The target was a DUF7768 domain-containing protein: MRIVFVCSPFQGKAENIEKAKEYCRFVLEKGCIPLAPHIYFSQFMDDNNPEERRKALEMNKRLMEFCDELWIFGEEITEGMKEEIEHFRKIMGESRIRKIV

The starting binder was a nanobody, numbered sequentially along its chain: EVQLVESGGGVVQPGGSLRLSCAASGFTISDYIMYWYRQAAGIERELIAAIFPSGSTFYVDSVKGRFTISRDNSENTMYLQMNSLRAEDTGLYYCAREDPDPDYPGYNGNGIDSWGQGTLVTVSS

Here is the predicted structure of the unmutated complex.
């Protein structure tokens, strides 16, 4: 069973967390394990704190090492998403990245 | 043999409604993830809605609240009810069936093994 990194907007917004849950449901229905760190970390970390935001990004990159694929969700690609996509491309390759849109 | 045949496209004014149909043959529609895609001129096909075997649905933000995907298992047909249509909804609408192969080698596409021919929706005043 493949582990999929869910790449979607967050920016500290509750509506983006609800959307991310829907994206995780999509991944689940495809028979894969969704990993959406921003849903998890947002429960005890403050995205408006620059130090905590930077640390969350570092932790996301560490977690990507356990993912088989990265799936991009959402019509808008944020700066944080660009960093995640580029990092995943470097460590796993373009063939492991899918744009669901 | 798998076939998907879309129908219901046409010309409609902004704010209007259309209902698209996707008649499926050669497989049981409720056993697969089924999709609606849209292609505007000069743009790649984009996913807009999905319906899962469970009956759960997914919509992209641009159509959420305006479009409803559904299926009728006795007719082996999927539908897209489009309300509050806008000019930006103009395009070719395709139904598609998921590729159920879990060992799909490499990144060769978006996991679709069958497409319909497309039905044109034009929203103009």
């Amino acid at each position: 069973m493949r582990i999929v990194f869910v790449c979607s907007p967050f920016q500290g917004k509750a509506e983006n967390i609800e959307k991310a849950k829907e994206y995780c449901r999509f991944v689940l229905e495809k028979g894969c394990i969704p990993l959406a760190p921003h849903i998890y970390f947002s429960q005890f970390m403050d995205d408006n704190n620059p130090e905590e935001r930077r640390k969350a990004l570092e932790m996301n990159k560490r977690l990507m090492e356990f993912c088989d694929e990265l799936w991009i969700f959402g019509e808008e690609i944020t700066e944080g998403m660009k960093e995640e996509i580029e990092h995943f491309r470097k460590i796993m390759g373009e063939s492991r990245i899918r744009k669901i849109v | 043999e798998v076939q998907l045949v879309e129908s219901g496209g046409g010309v409609v004014q902004p704010g209007g409604s259309l209902r698209l149909s996707c008649a499926a043959s050669g497989f049981t529609i409720s056993d697969y993830i089924m999709y609606w895609y849209r292609q505007a001129a000069g743009i790649e096909r984009e996913l807009i809605a999905a319906i899962f075997p469970s009956g759960s649905t997914f919509y992209v933000d641009s159509v959420k609240g305006r479009f409803t995907i559904s299926r009728d298992n006795s007719e082996n047909t999927m539908y897209l009810q489009m309300n509050s249509l806008r000019a930006e909804d103009t395009g070719l609408y395709y139904c598609a069936r998921e590729d159920p192969d879990p060992d799909y080698p490499g990144y060769n596409g978006n996991g679709i093994d069958s497409w319909g021919q497309g039905t044109l929706v034009t929203v103009s005043s």

Nothing was tested in the laboratory, and all structures and effects on binding are computed predictions.

The first mutant carried F52→V in the binder's CDR2, where the phenylalanine rested against target F26 and E29. It ranked far lower than the starting design, which served as the baseline. The complex could not be modelled with confidence, but valine was probably too short to cover the surface that the ring had covered.

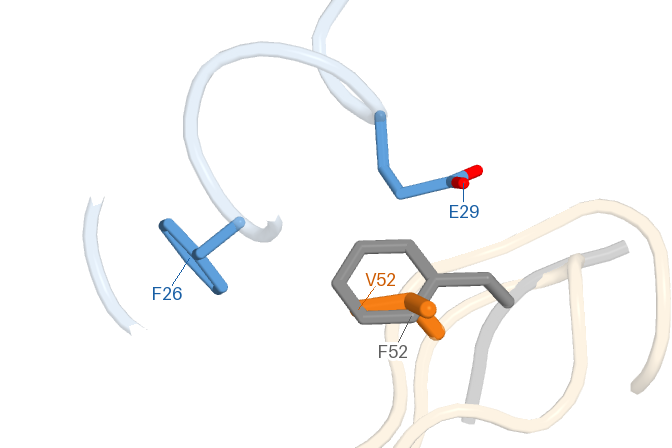
F52→V beside target F26 and E29, with the old side chain in gray, the new one in orange and target residues in blue. Dashes in these pictures mark polar contacts in a single prediction; the text counts only contacts that most of the models share.

The next mutant combined F58→L in CDR2 with P102→A in CDR3. Binder F58 lay against target Y23 and F26, while P102 only grazed target R2. The pair ranked lower and gave no reliable pose. The loss of contact between aromatic rings was a plausible cause, although the substitutions were not tried separately.

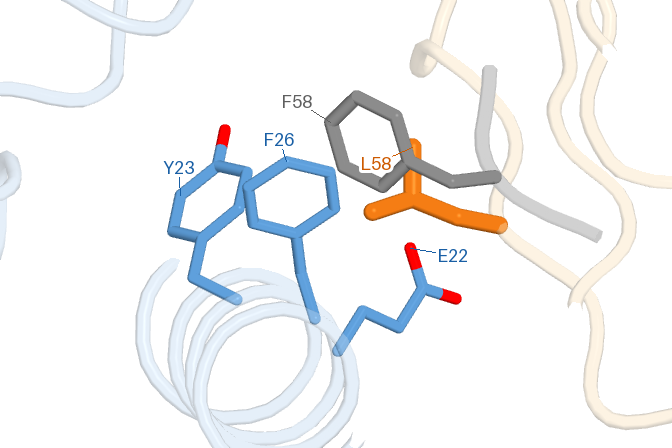
F58→L with target E22, Y23 and F26.

F52→W put a larger ring at the position that met target F26 and E29. This mutant ranked lower, though by less than the valine mutant. Its placement was uncertain, but tryptophan may have kept part of the nonpolar contact while fitting the space less well than phenylalanine.

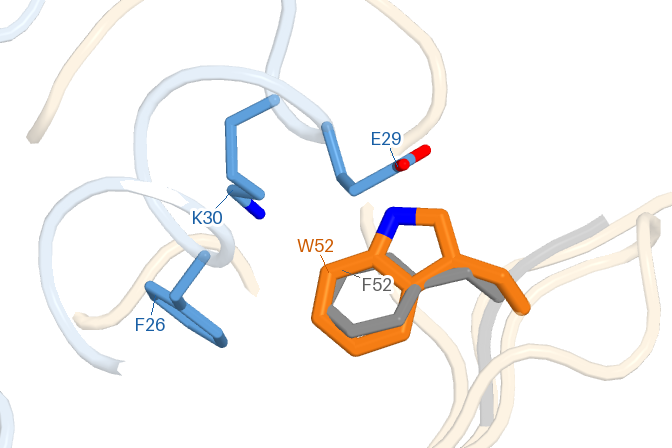
F52→W near target F26, E29 and K30.

In CDR3, Y107→D replaced a tyrosine that leaned on target S95. The ranking was essentially unchanged, and the baseline was kept. The aspartate made no lasting contact with the target, which suggested that the tyrosine's contact had contributed little.

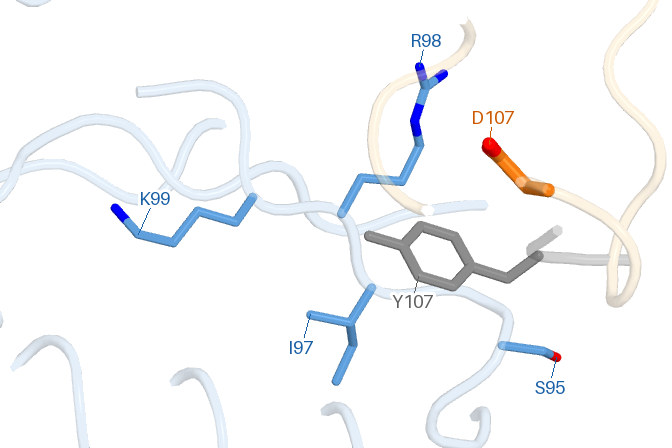
Y107→D with target S95, I97, R98 and K99.

Y104→D and Y107→S together removed CDR3 tyrosines, the former brushing target R2 and R98 and the latter touching target S95. The mutant ranked about level with the baseline. Neither new residue engaged the target steadily, so both rings appeared dispensable in this design.

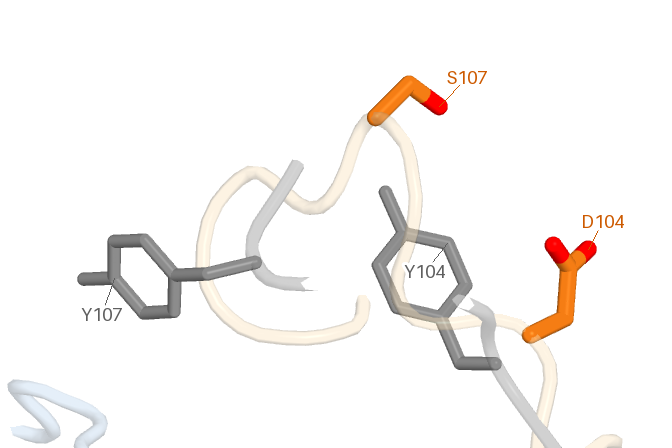
Y104→D and Y107→S, with the old binder laid onto the new pose.

S54→R altered a CDR2 serine that formed a hydrogen bond with target E29. It ranked lower, and no dependable pose emerged. Arginine can pair with glutamate, but its long side chain may not have fitted where a small hydroxyl group already reached.

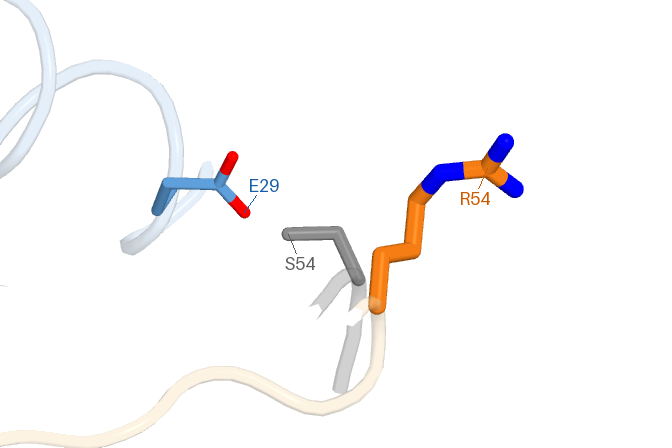
S54→R beside target E29.

F52→H was paired with G111→R, changing both the ring against target F26 and E29 and a CDR3 glycine in marginal contact with target R98. The result ranked far lower and could not be placed reliably. Histidine may have been too polar to replace phenylalanine, and the new arginine may have been repelled by target R98, but these effects could not be separated.

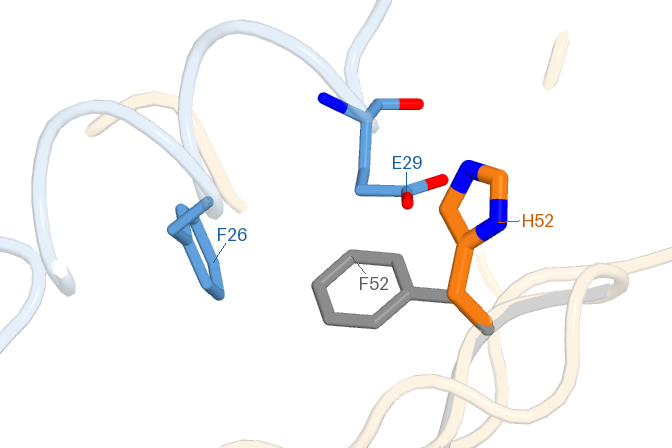
F52→H laid onto the earlier design's pose, with target F26 and E29.

Another mutant joined P105→R, at a CDR3 position with no stable target contact, to Y107→S, which removed the ring next to target S95. Its rank was about the same as the baseline's, and it was not kept. Binder S107 made no steady contact, while R105 formed a salt bridge with target E69, touched target R2 and came close to target R96. Repulsion from those arginines may have offset the salt bridge.

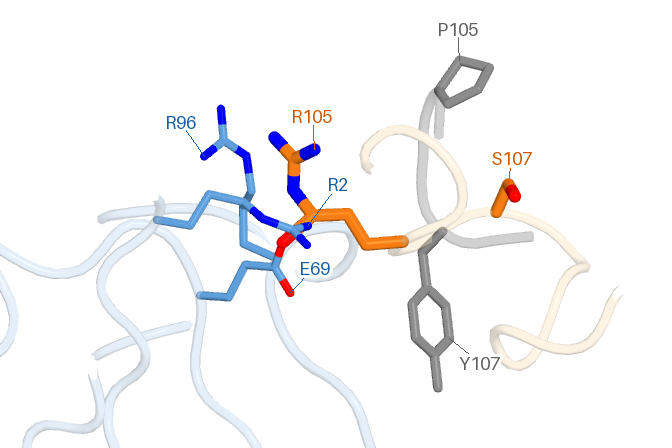
P105→R and Y107→S near target R2, E69 and R96, with the old binder laid onto the new pose.

F52→Y added a hydroxyl to the ring facing target F26 and E29, and the accompanying G111→N replaced the glycine that skimmed target R98. This mutant ranked far lower, with no trustworthy pose. The site around binder position 52 may have disfavored a polar group, or position 111 may have needed the backbone freedom of glycine.

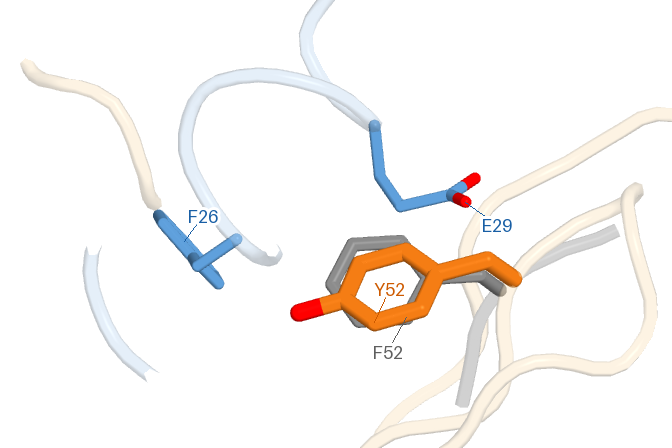
F52→Y with target F26 and E29.

Y35→A in CDR1 was combined with A50→K in CDR2. Binder Y35 lay against target F26 and hydrogen-bonded to target K30, whereas A50 only just reached F26. The combination ranked far lower, and its binding mode was unresolved. Removing a ring and introducing a long, charged side chain could each have disrupted the nonpolar contact around target F26.

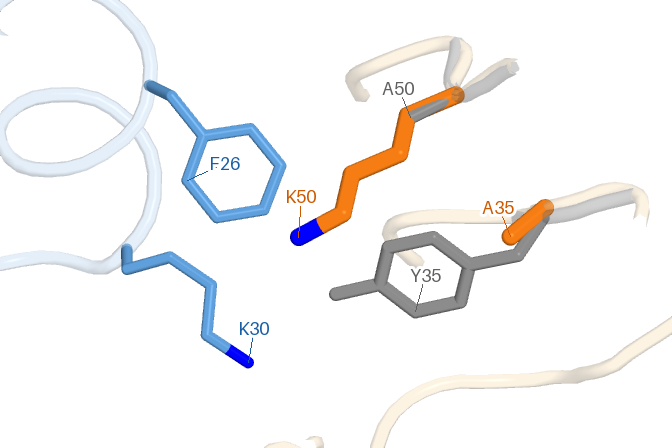
Y35→A and A50→K laid onto the earlier design's pose, with target F26 and K30.

Y107→D and G109→E made CDR3 more acidic, replacing the tyrosine at target S95 and a glycine with no regular target partner. The ranking hardly moved. Neither carboxylate found a steady contact on the target, consistent with the lack of effect.

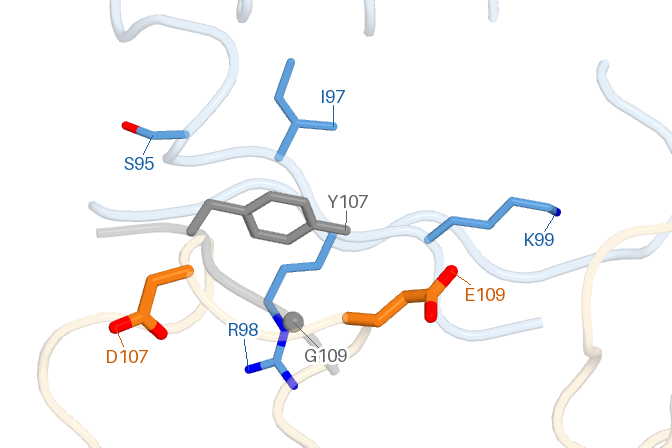
Y107→D and G109→E with target S95, I97, R98 and K99.

S56→D changed a CDR2 serine that lightly touched target E29. The mutant ranked lower. Although its pose was uncertain, repulsion between the new aspartate and that glutamate was a likely explanation.

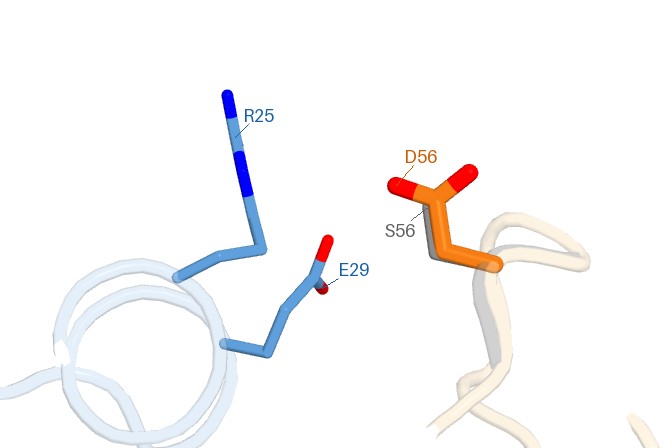
S56→D laid onto the earlier design's pose, with target R25 and E29.

D99→S and G109→D moved a negative charge within CDR3, between positions that had no persistent contact with the target. This mutant ranked higher and became the baseline. Neither new residue contacted the target steadily, so the contacts did not explain the gain, and neither substitution could be credited alone.

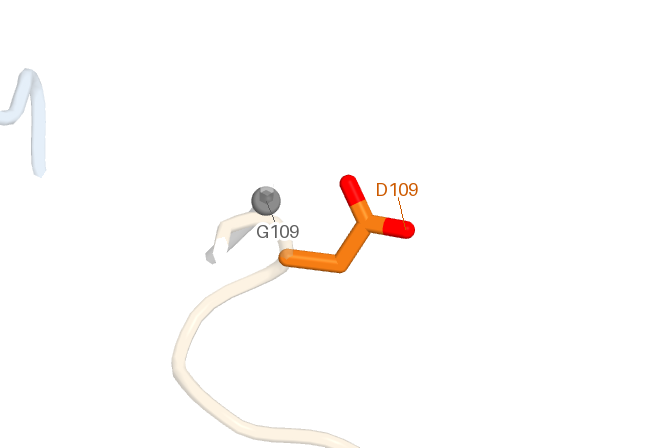
G109→D, with no target residue close enough to be drawn.

On this baseline, A50→Y enlarged the small CDR2 residue at the edge of target F26. It ranked far lower and yielded no credible pose. Together with the earlier lysine-containing mutant, this suggested that binder position 50 had little room for a large side chain.

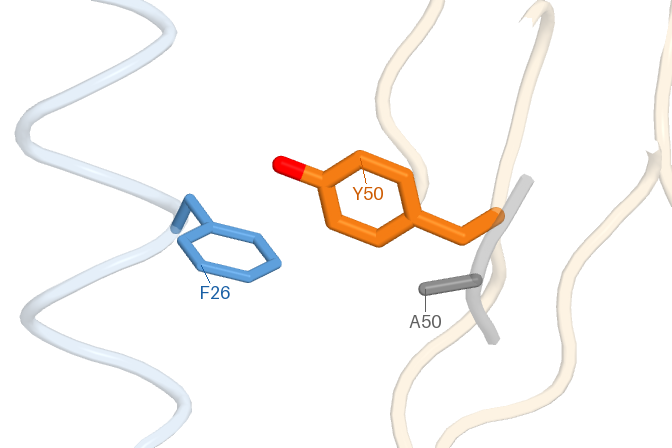
A50→Y beside target F26.

S56→Y was then tried with N110→V. In the baseline, binder S56 hydrogen-bonded to target E29, while N110 in CDR3 hydrogen-bonded to target R98 and, through its own backbone, to target K30. The mutant ranked higher, and both substitutions were carried forward. Binder Y56 spread across target R25, F26 and E29, whereas V110 only brushed target R98 and K99. Elsewhere, binder F52 reached target K30 and binder D61 approached the like-charged target E22, while binder I33 and Y35 lost their packing against target K30 and F26, respectively. Broader coverage of the target helix by the tyrosine may have outweighed the losses, though this mutant alone could not establish that.

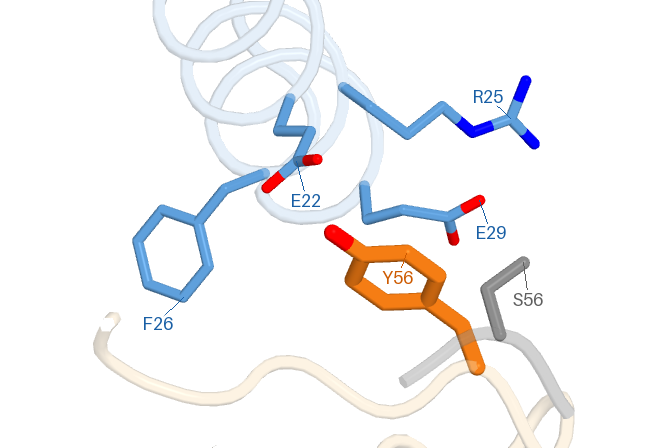
S56→Y with target E22, R25, F26 and E29.

P105→R was next made by itself, at a proline that now grazed target R98. It ranked higher and was adopted as the baseline. The arginine hydrogen-bonded to the backbone of target S95 and I97 and lay along target R98 despite their shared charge. The backbones of binder P102 and D109 also gained hydrogen bonds to R98, with D109 resting against it, while binder Y35 lost its bond to target K30. Closer anchoring of CDR3 probably accounted for the gain. The same arginine had brought no improvement alongside Y107→S in the starting design, so its value appeared to depend on the surrounding sequence.

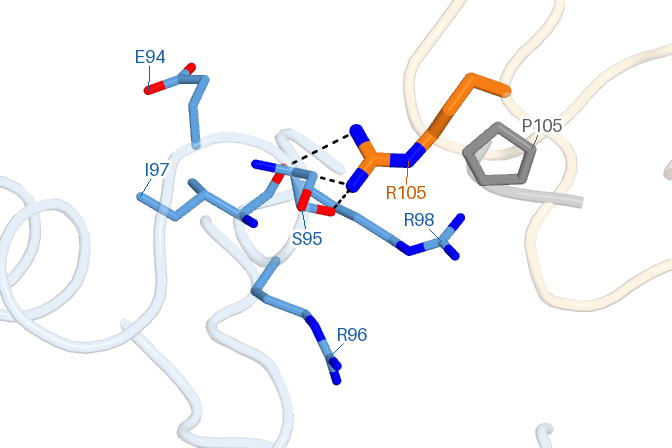
P105→R near target residues E94 to R98, with the old binder laid onto the new pose.

V110→N restored the original residue where the valine had come to rest against target I100. The mutant ranked about equal to the baseline, which was retained. Asparagine touched I100 as well, and binder Y35 regained its hydrogen bond to target K30. Binder R105 lost its bond to the backbone of target I97 and moved near the like-charged target R2. This tolerance suggested that valine had contributed little to the earlier gain.

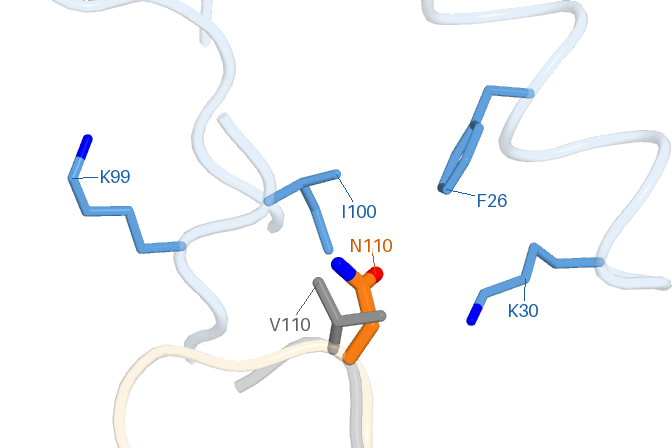
V110→N with target F26, K30, K99 and I100.

Y56→S reverted the tyrosine that covered target R25, F26 and E29. The reversion ranked lower. Serine offered only a hydrogen bond to E29. Binder I33 replaced F52 against target K30, and binder R105 lost its bond to the backbone of target I97. This single substitution isolated the benefit of Y56, whose broad ring apparently suited the helix surface better than a small polar group.

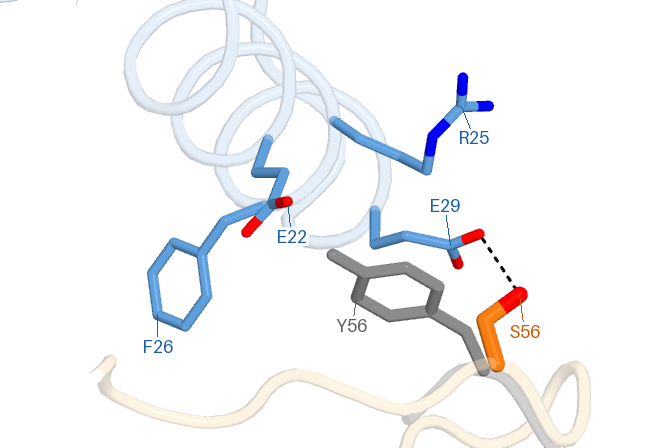
Y56→S with target E22, R25, F26 and E29.

Y56→S was also combined with D109→G. Besides the ring over target R25, F26 and E29, this removed an aspartate that lay against target R98 and K99, hydrogen-bonding to R98 through its own backbone and to the backbone of K99. The double mutant ranked lower. Binder S56 touched and hydrogen-bonded to target E29, and G109 scarcely reached R98. Binder F52 again lost target K30, R105 exchanged its bond to target I97 for a salt bridge with target E69, and D61 no longer sat close to target E22. Because Y56→S alone had also ranked lower, the separate contribution of D109 remained unclear.

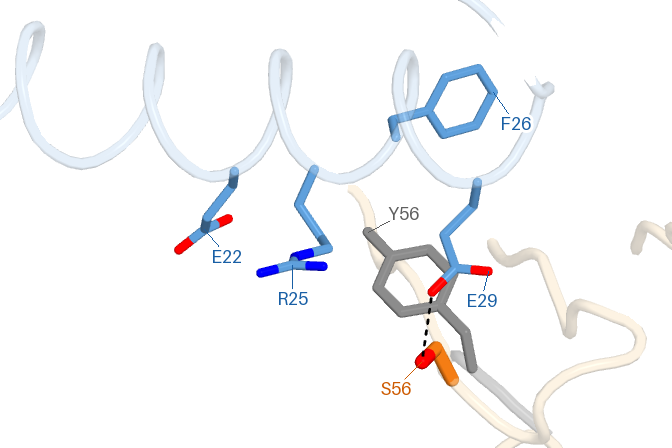
Y56→S in the double mutant, with target E22, R25, F26 and E29.

The best design overall carried S56→Y, D99→S, P105→R, G109→D and N110→V. It ranked far higher than the start, and its interface was predicted with moderate confidence.

Its sequence was: EVQLVESGGGVVQPGGSLRLSCAASGFTISDYIMYWYRQAAGIERELIAAIFPSGYTFYVDSVKGRFTISRDNSENTMYLQMNSLRAEDTGLYYCARESPDPDYRGYNDVGIDSWGQGTLVTVSS

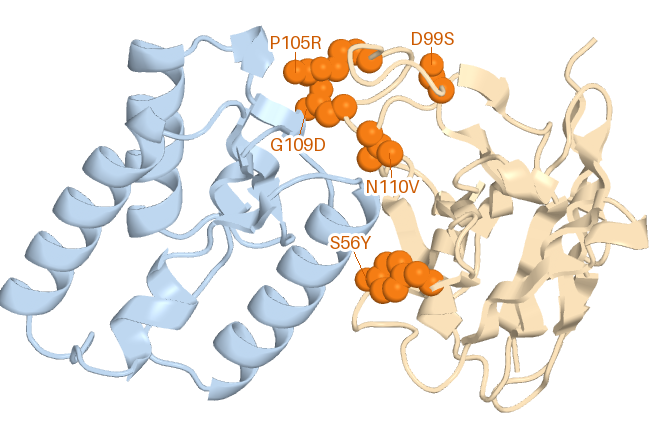
The final complex, with the target in pale blue, the binder in pale orange and the side chains that differ from the start as orange spheres.

Overall, the predictions favored an aromatic CDR2 face against the target helix that includes Y23, R25, F26, E29 and K30. Binder position 52 preferred phenylalanine to every replacement tried, position 56 preferred tyrosine, and position 58 probably needed its ring. Small residues were favored at binder positions 50 and 54, and Y35 seemed worth keeping beside target F26. The modelled salt bridges from binder D61, K64, E98 and D103 to target K19, E22, K30 and R2, respectively, were never tested by substitution.

In CDR3, the predictions favored a loop that hydrogen-bonded along target S95 to K99, with arginine at binder position 105 in a background containing S99 and D109. Binder positions 104, 107 and 110 tolerated the replacements tried. For predicted binding, the changes to avoid were bulk at binder positions 50 and 54, a negative charge at position 56 beside target E29, and the loss or alteration of the rings surrounding target F26.